# Fitting a minibinder to an AraC effector-binding domain

The surface this minibinder covers combines hydrophobic side chains on helices and strands, scattered charges and a proline-rich loop. It belongs to an AraC effector-binding domain-containing protein from Tessaracoccus.

Target sequence: MSDTLISSDAGWPEPALLEGEAIPTAVVRHDGVTVADLRDLFDSAYSKVALALGAQSNPPAGPAIAVYEGDVASTFSIEIGFPVDTALADPQDDIVGSELPPGPLAALTHIGPYDRLPDAWASLMGWLSTEGHTPGRRFGEIYVSEPGPDADPERLRTDLFVTLA

Starting binder, 79 residues: MEEEEDFDNVDMDLIWLVRSQHRYSKNEDNEVFRRRFRREARRYVRILESPRFRRAIRERLPGYEDLVEEILRFFKRFL

All structures and binding changes here come from a prediction model's assessment of each interface, not from measurement. Each candidate makes substitutions in the template, the best binder so far.

## 1. Leu14Ser and Tyr44Gln

Problem: What happens when Leu14Ser and Tyr44Gln put smaller, polar side chains on the binder's first two helices?

Solution: Predicted affinity falls sharply, and the template stays. Originally, Leu14 touches target Val35 and Tyr44 rests against target Asp115. The candidate has no reliable bound arrangement, and either substitution could be responsible.

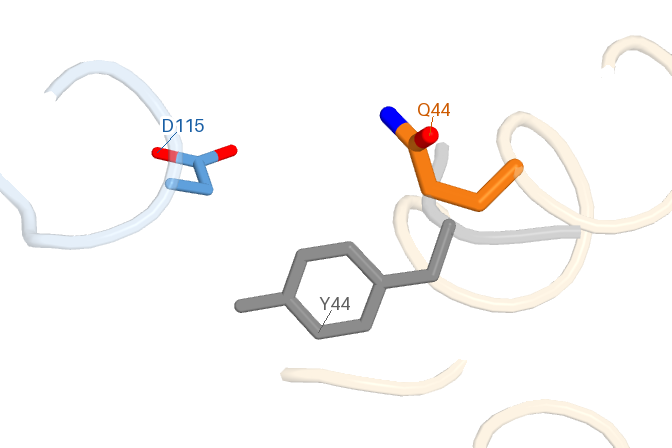
Tyr44Gln overlaid on the template's pose, with the old side chain gray, the new one orange and target Asp115 blue. Only one of the repeated predictions is pictured each time, with dashes for its possible hydrogen bonds; the text follows the consensus of the predictions, so the two can differ.

## 2. Leu14Arg

Problem: What does Leu14Arg do alone?

Solution: It gives a far poorer predicted binder, which cannot be placed with confidence. Arginine brings a charge to where leucine meets target Val35, suggesting that this spot needs a nonpolar partner.

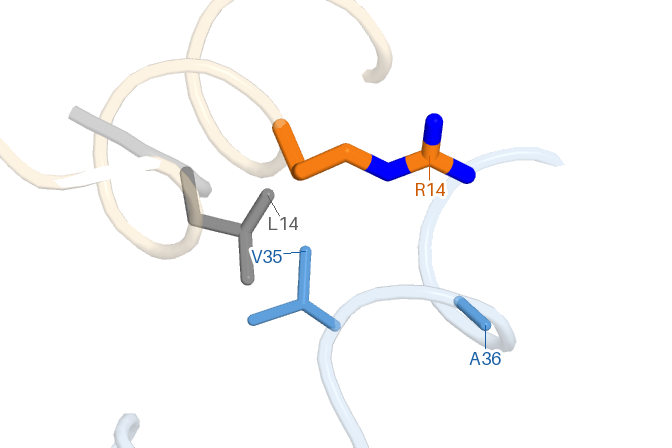
Leu14Arg beside target Val35 and Ala36.

## 3. Asp13His and Phe37Tyr

Problem: How do Asp13His and Phe37Tyr affect the complex?

Solution: They are predicted to stabilize it, and this candidate becomes the template. His13 sits against target Pro118, which aspartate only grazes. Phe37 has no consistent partner, whereas Tyr37 meets target Pro147 and Pro153 and hydrogen-bonds to the Gly148 backbone. Aromatic rings suit proline surfaces, so both substitutions may contribute.

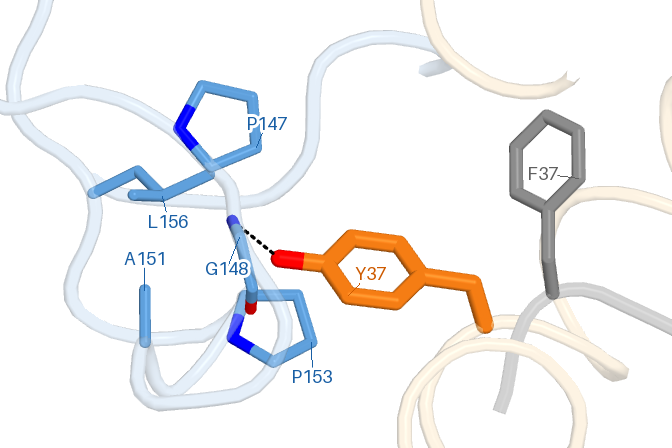
Phe37Tyr with target Pro147, Gly148 and Pro153.

## 4. Tyr37Val and Glu40Gln

Problem: What follows from Tyr37Val and Glu40Gln on the second helix?

Solution: Predicted affinity holds about level, so the template stays. Valine gives up most of tyrosine's loop contact. Gln40 removes a negative charge beside target Asp115 and also touches target Pro113. A loss and a gain may be cancelling.

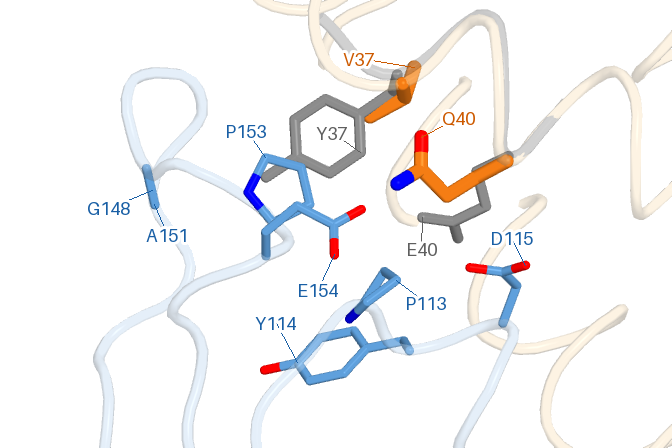
Glu40Gln and Tyr37Val with target Pro113, Asp115 and Pro153.

## 5. Ile15Phe

Problem: Does Ile15Phe, on the first helix, make a difference?

Solution: The candidate is a comparable predicted binder and is not adopted. Both side chains touch target Leu38, Tyr68 and Val72, while the ring trades Val35 for Phe139. This hydrophobic patch seems to accept either shape.

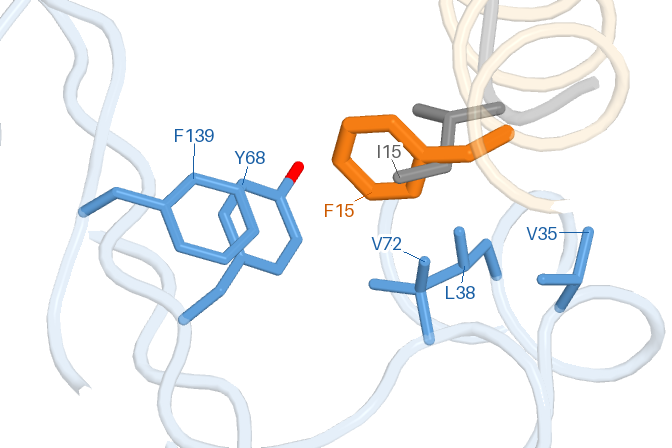
Ile15Phe among target Val35, Leu38, Tyr68, Val72 and Phe139.

## 6. Asn9Thr, Val18Ile, Phe33His and Leu61Phe

Problem: How do Asn9Thr, Val18Ile, Phe33His and Leu61Phe fare together?

Solution: Predicted affinity falls. Thr9 touches target Ala122 but lacks asparagine's hydrogen bond to the target Pro118 backbone, and His33 loses most of phenylalanine's contact with target Gly148 and Pro149. These losses may outweigh Phe61's wider reach, from target Ala73 to Val35 and Val72. Ile18 keeps valine's partners.

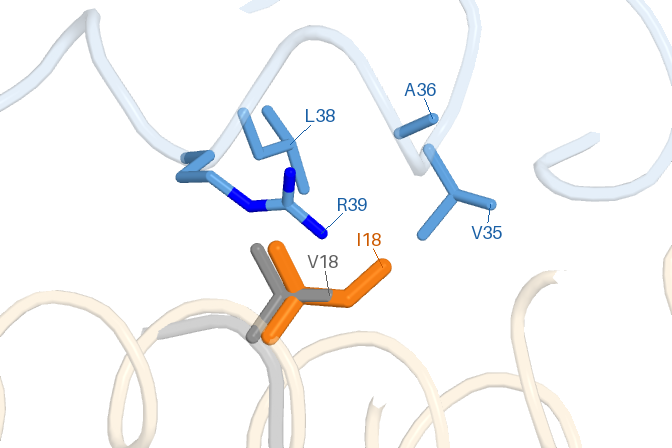
Val18Ile near target Val35 and Arg39.

## 7. Met12Asp, Glu40Asp, Leu61Ile and Leu67Phe

Problem: What comes of combining Met12Asp, Glu40Asp, Leu61Ile and Leu67Phe?

Solution: The set is predicted to destabilize the complex severely, leaving no dependable placement. Template Met12 lies against target Pro118, Trp121 and Phe139, where a short acid would probably be costly to bury. The other substitutions could also disturb contacts with target Asp115, Ala73 and Ala36.

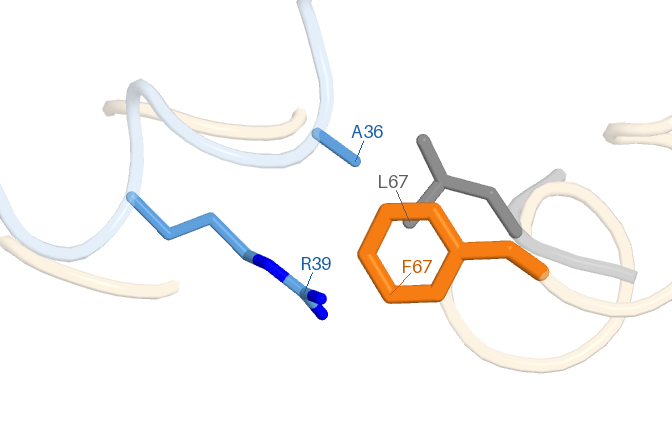
Leu67Phe overlaid on the template's pose, near target Ala36 and Arg39.

## 8. Leu67Tyr

Problem: What is the effect of Leu67Tyr on the fourth helix?

Solution: This is a poorer predicted binder. Either residue touches target Ala36, but elsewhere binder Asn9 and Trp16 lose hydrogen bonds, and binder Asp11 approaches the similarly charged target Asp71. The larger ring may shift the binder's seating.

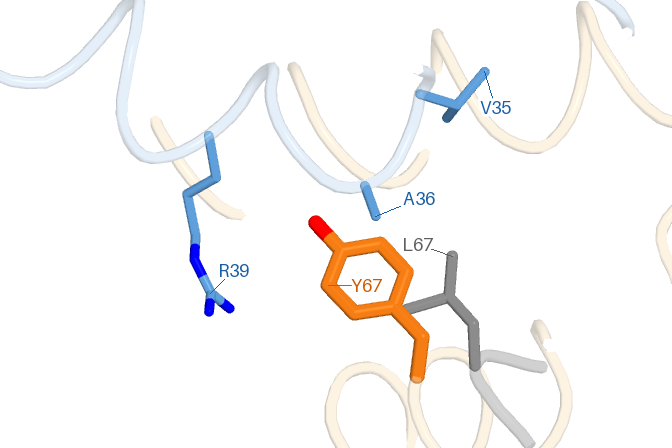
Leu67Tyr beside target Val35, Ala36 and Arg39.

## 9. Arg36Lys

Problem: Does Arg36Lys, which keeps the positive charge, matter?

Solution: Predicted affinity rises, and Lys36 joins the template. Both residues touch target Pro153 and hydrogen-bond to the backbone of target Pro149 and Ala151. No new contact appears to explain the improvement.

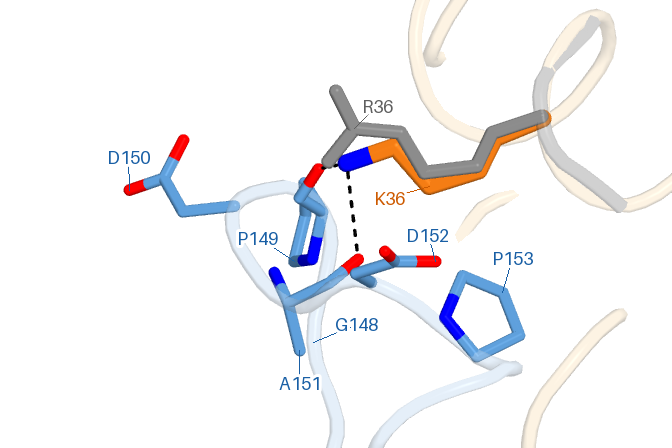
Arg36Lys with target Pro149, Ala151 and Pro153.

## 10. Met12Arg, Trp16Tyr, Asn27Tyr and Arg43Asn

Problem: Where do Met12Arg, Trp16Tyr, Asn27Tyr and Arg43Asn lead?

Solution: They yield a better predicted binder, the new template. Arg12 keeps methionine's contacts with target Pro118 and Trp121 and adds Phe139, plausibly because a long cation suits aromatic neighbors. Tyr16 retains a hydrogen bond to target Glu141 and gains another to Trp121.

Tyr27 covers target Gly148 and Pro149, a loop asparagine hardly reaches. Asn43 gives up arginine's salt bridges but hydrogen-bonds to target Asp115 and removes a positive charge near target Arg116. This candidate cannot separate the contributions.

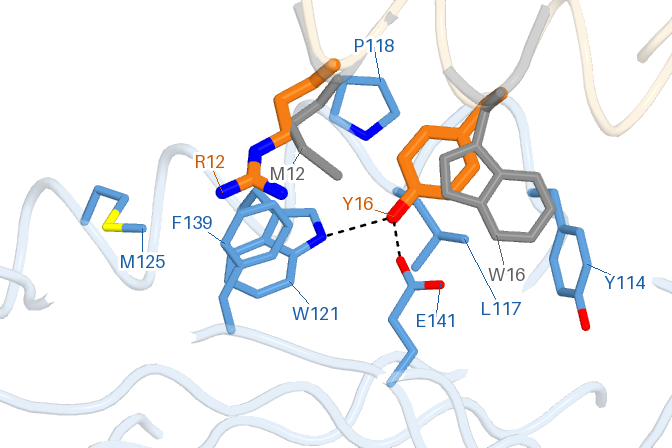
Trp16Tyr and Met12Arg with target Pro118, Trp121, Phe139 and Glu141.

## 11. Arg12Lys, Arg39His, Tyr44Val and Leu67Val

Problem: How does the binder respond to Arg12Lys, Arg39His, Tyr44Val and Leu67Val?

Solution: Its predicted affinity drops steeply. Target Asp115 loses its salt bridge to binder Arg39 and its backbone hydrogen bond to binder Tyr44. Lys12 lets go of target Pro118, and Val67 scarcely reaches target Ala36. Shorter side chains apparently thin the interface in several places.

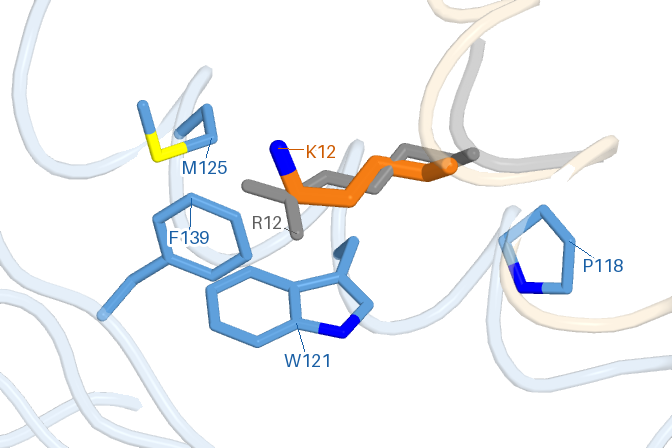
Arg12Lys near target Pro118, Trp121 and Phe139.

## 12. Tyr16Trp

Problem: What if Tyr16Trp restores the original residue?

Solution: The reversal is predicted to destabilize the complex greatly. Tryptophan hydrogen-bonds to the target Tyr114 backbone, but tyrosine's bonds to target Trp121 and Glu141 disappear. This isolated change shows that Tyr16 matters in this template, probably through its smaller ring and its hydroxyl.

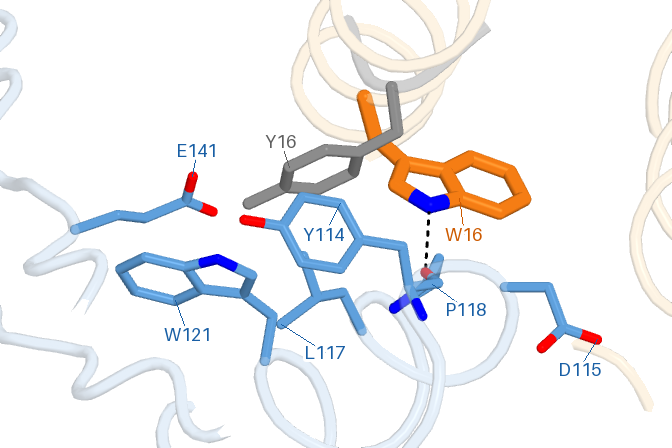
Tyr16Trp with target Tyr114, Trp121 and Glu141.

## 13. Leu14Phe, Glu40Gln, Leu67Pro and Glu70Asp

Problem: What do Leu14Phe, Glu40Gln, Leu67Pro and Glu70Asp do together?

Solution: The result is a much poorer predicted binder. Phe14 still touches target Val35, but Gln40 lacks glutamate's hydrogen bonds to the backbone of target Tyr114 and Asp115. Pro67 leaves target Ala36 and may distort its own helix, while the shorter Asp70 loses the salt bridge to target Arg39.

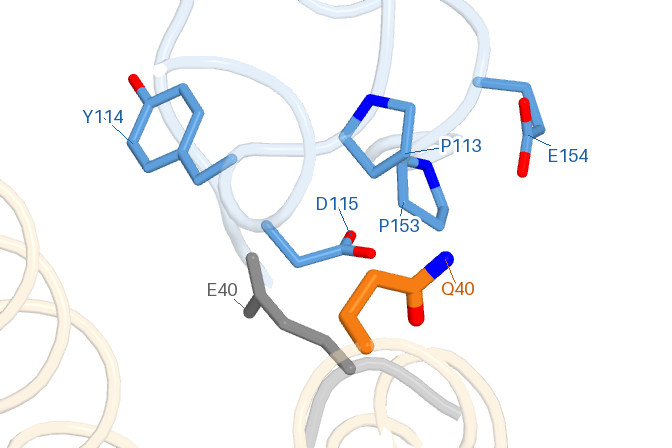
Glu40Gln beside target Pro113, Tyr114 and Asp115.

## 14. His22Trp, Asn30Val, Arg39His and Asn43Arg

Problem: How does a candidate with His22Trp, Asn30Val, Arg39His and Asn43Arg compare?

Solution: Predicted affinity falls far below the template's. Trp22 spreads onto target Phe42 and Tyr46 but forfeits histidine's hydrogen bonds to target Arg39 and Asp43. Val30 and His39 lose touch with target Pro149 and Asp115, respectively. Arg43 pairs with target Asp119, yet binder Arg19 loses its salt bridge to target Glu141. The polar losses may dominate.

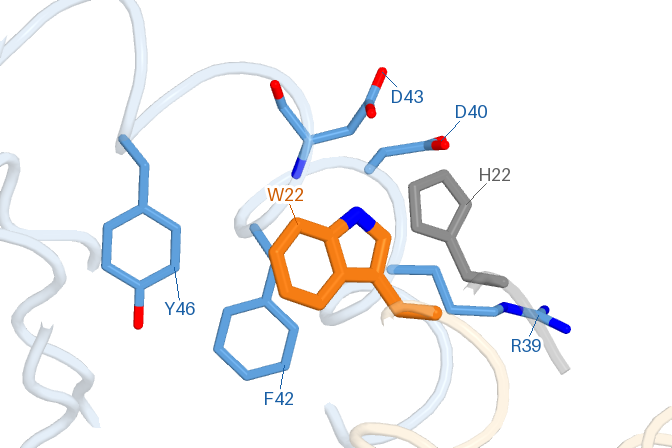
His22Trp among target Arg39, Phe42, Asp43 and Tyr46.

## 15. Tyr16Trp and His22Arg

Problem: What happens when Tyr16Trp comes with His22Arg?

Solution: The pair is predicted to destabilize the complex strongly. Arg22 replaces histidine's hydrogen bonds with salt bridges to target Asp40 and Asp43, while binder Lys26 loses its own bridge to Asp43. Trp16 again lacks tyrosine's hydrogen bonds and could account for the drop, so arginine's effect remains uncertain.

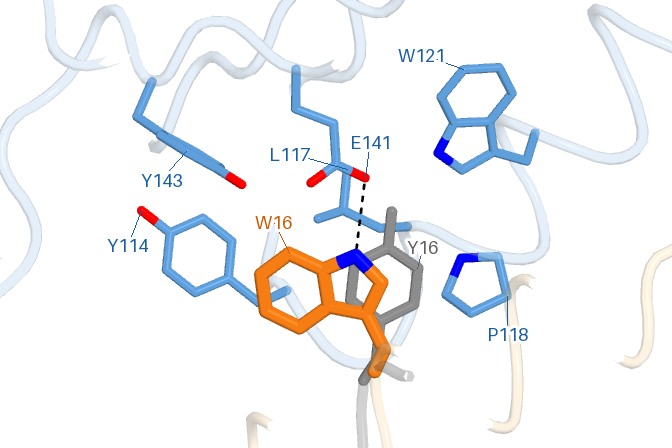
Tyr16Trp near target Tyr114, Trp121, Glu141 and Tyr143.

## What this target wants

Candidate 10 is the best overall and a far better predicted binder than the start. It carries Met12Arg, Asp13His, Trp16Tyr, Asn27Tyr, Arg36Lys, Phe37Tyr and Arg43Asn.

Final binder: MEEEEDFDNVDRHLIYLVRSQHRYSKYEDNEVFRRKYRREARNYVRILESPRFRRAIRERLPGYEDLVEEILRFFKRFL

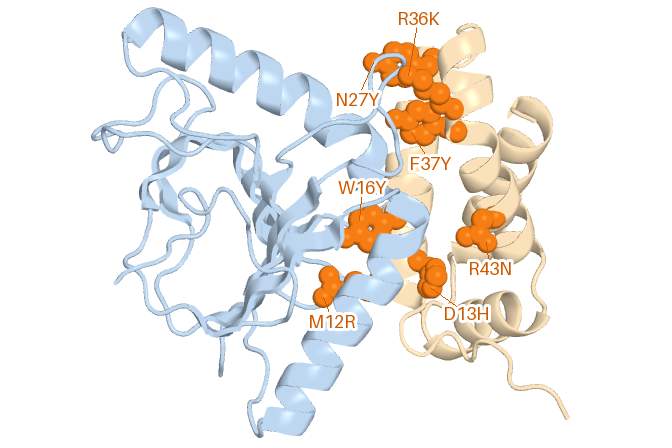
The final complex, with the target pale blue, the binder pale orange and side chains that differ from the start as orange spheres.

On the binder's first helix, the predictions favor nonpolar residues around target Val35 and Leu38: Leu14, Val18 and isoleucine or phenylalanine at 15. Beside them, the preferred design lays Arg12 against target Trp121 and His13 against target Pro118. Tyr16, clearly favored over tryptophan in this background, joins Arg19 at target Glu141, while His22 and Lys26 engage target Asp43.

The favored design also covers the target's proline-rich loop with aromatics at 27, 33 and 37, alongside lysine at 36. Binder Arg39, Glu40, Asn43 and Tyr44 make polar contacts around target Asp115. On the fourth helix, Leu67 meets target Ala36 and Glu70 pairs with target Arg39.

The predictions argue most directly against arginine at binder position 14, tryptophan in place of Tyr16, and tyrosine at 67. More tentatively, since these substitutions come in groups, they disfavor an acid at 12, proline at 67, and shorter side chains at 39, 44 and 70 that no longer reach their polar partners.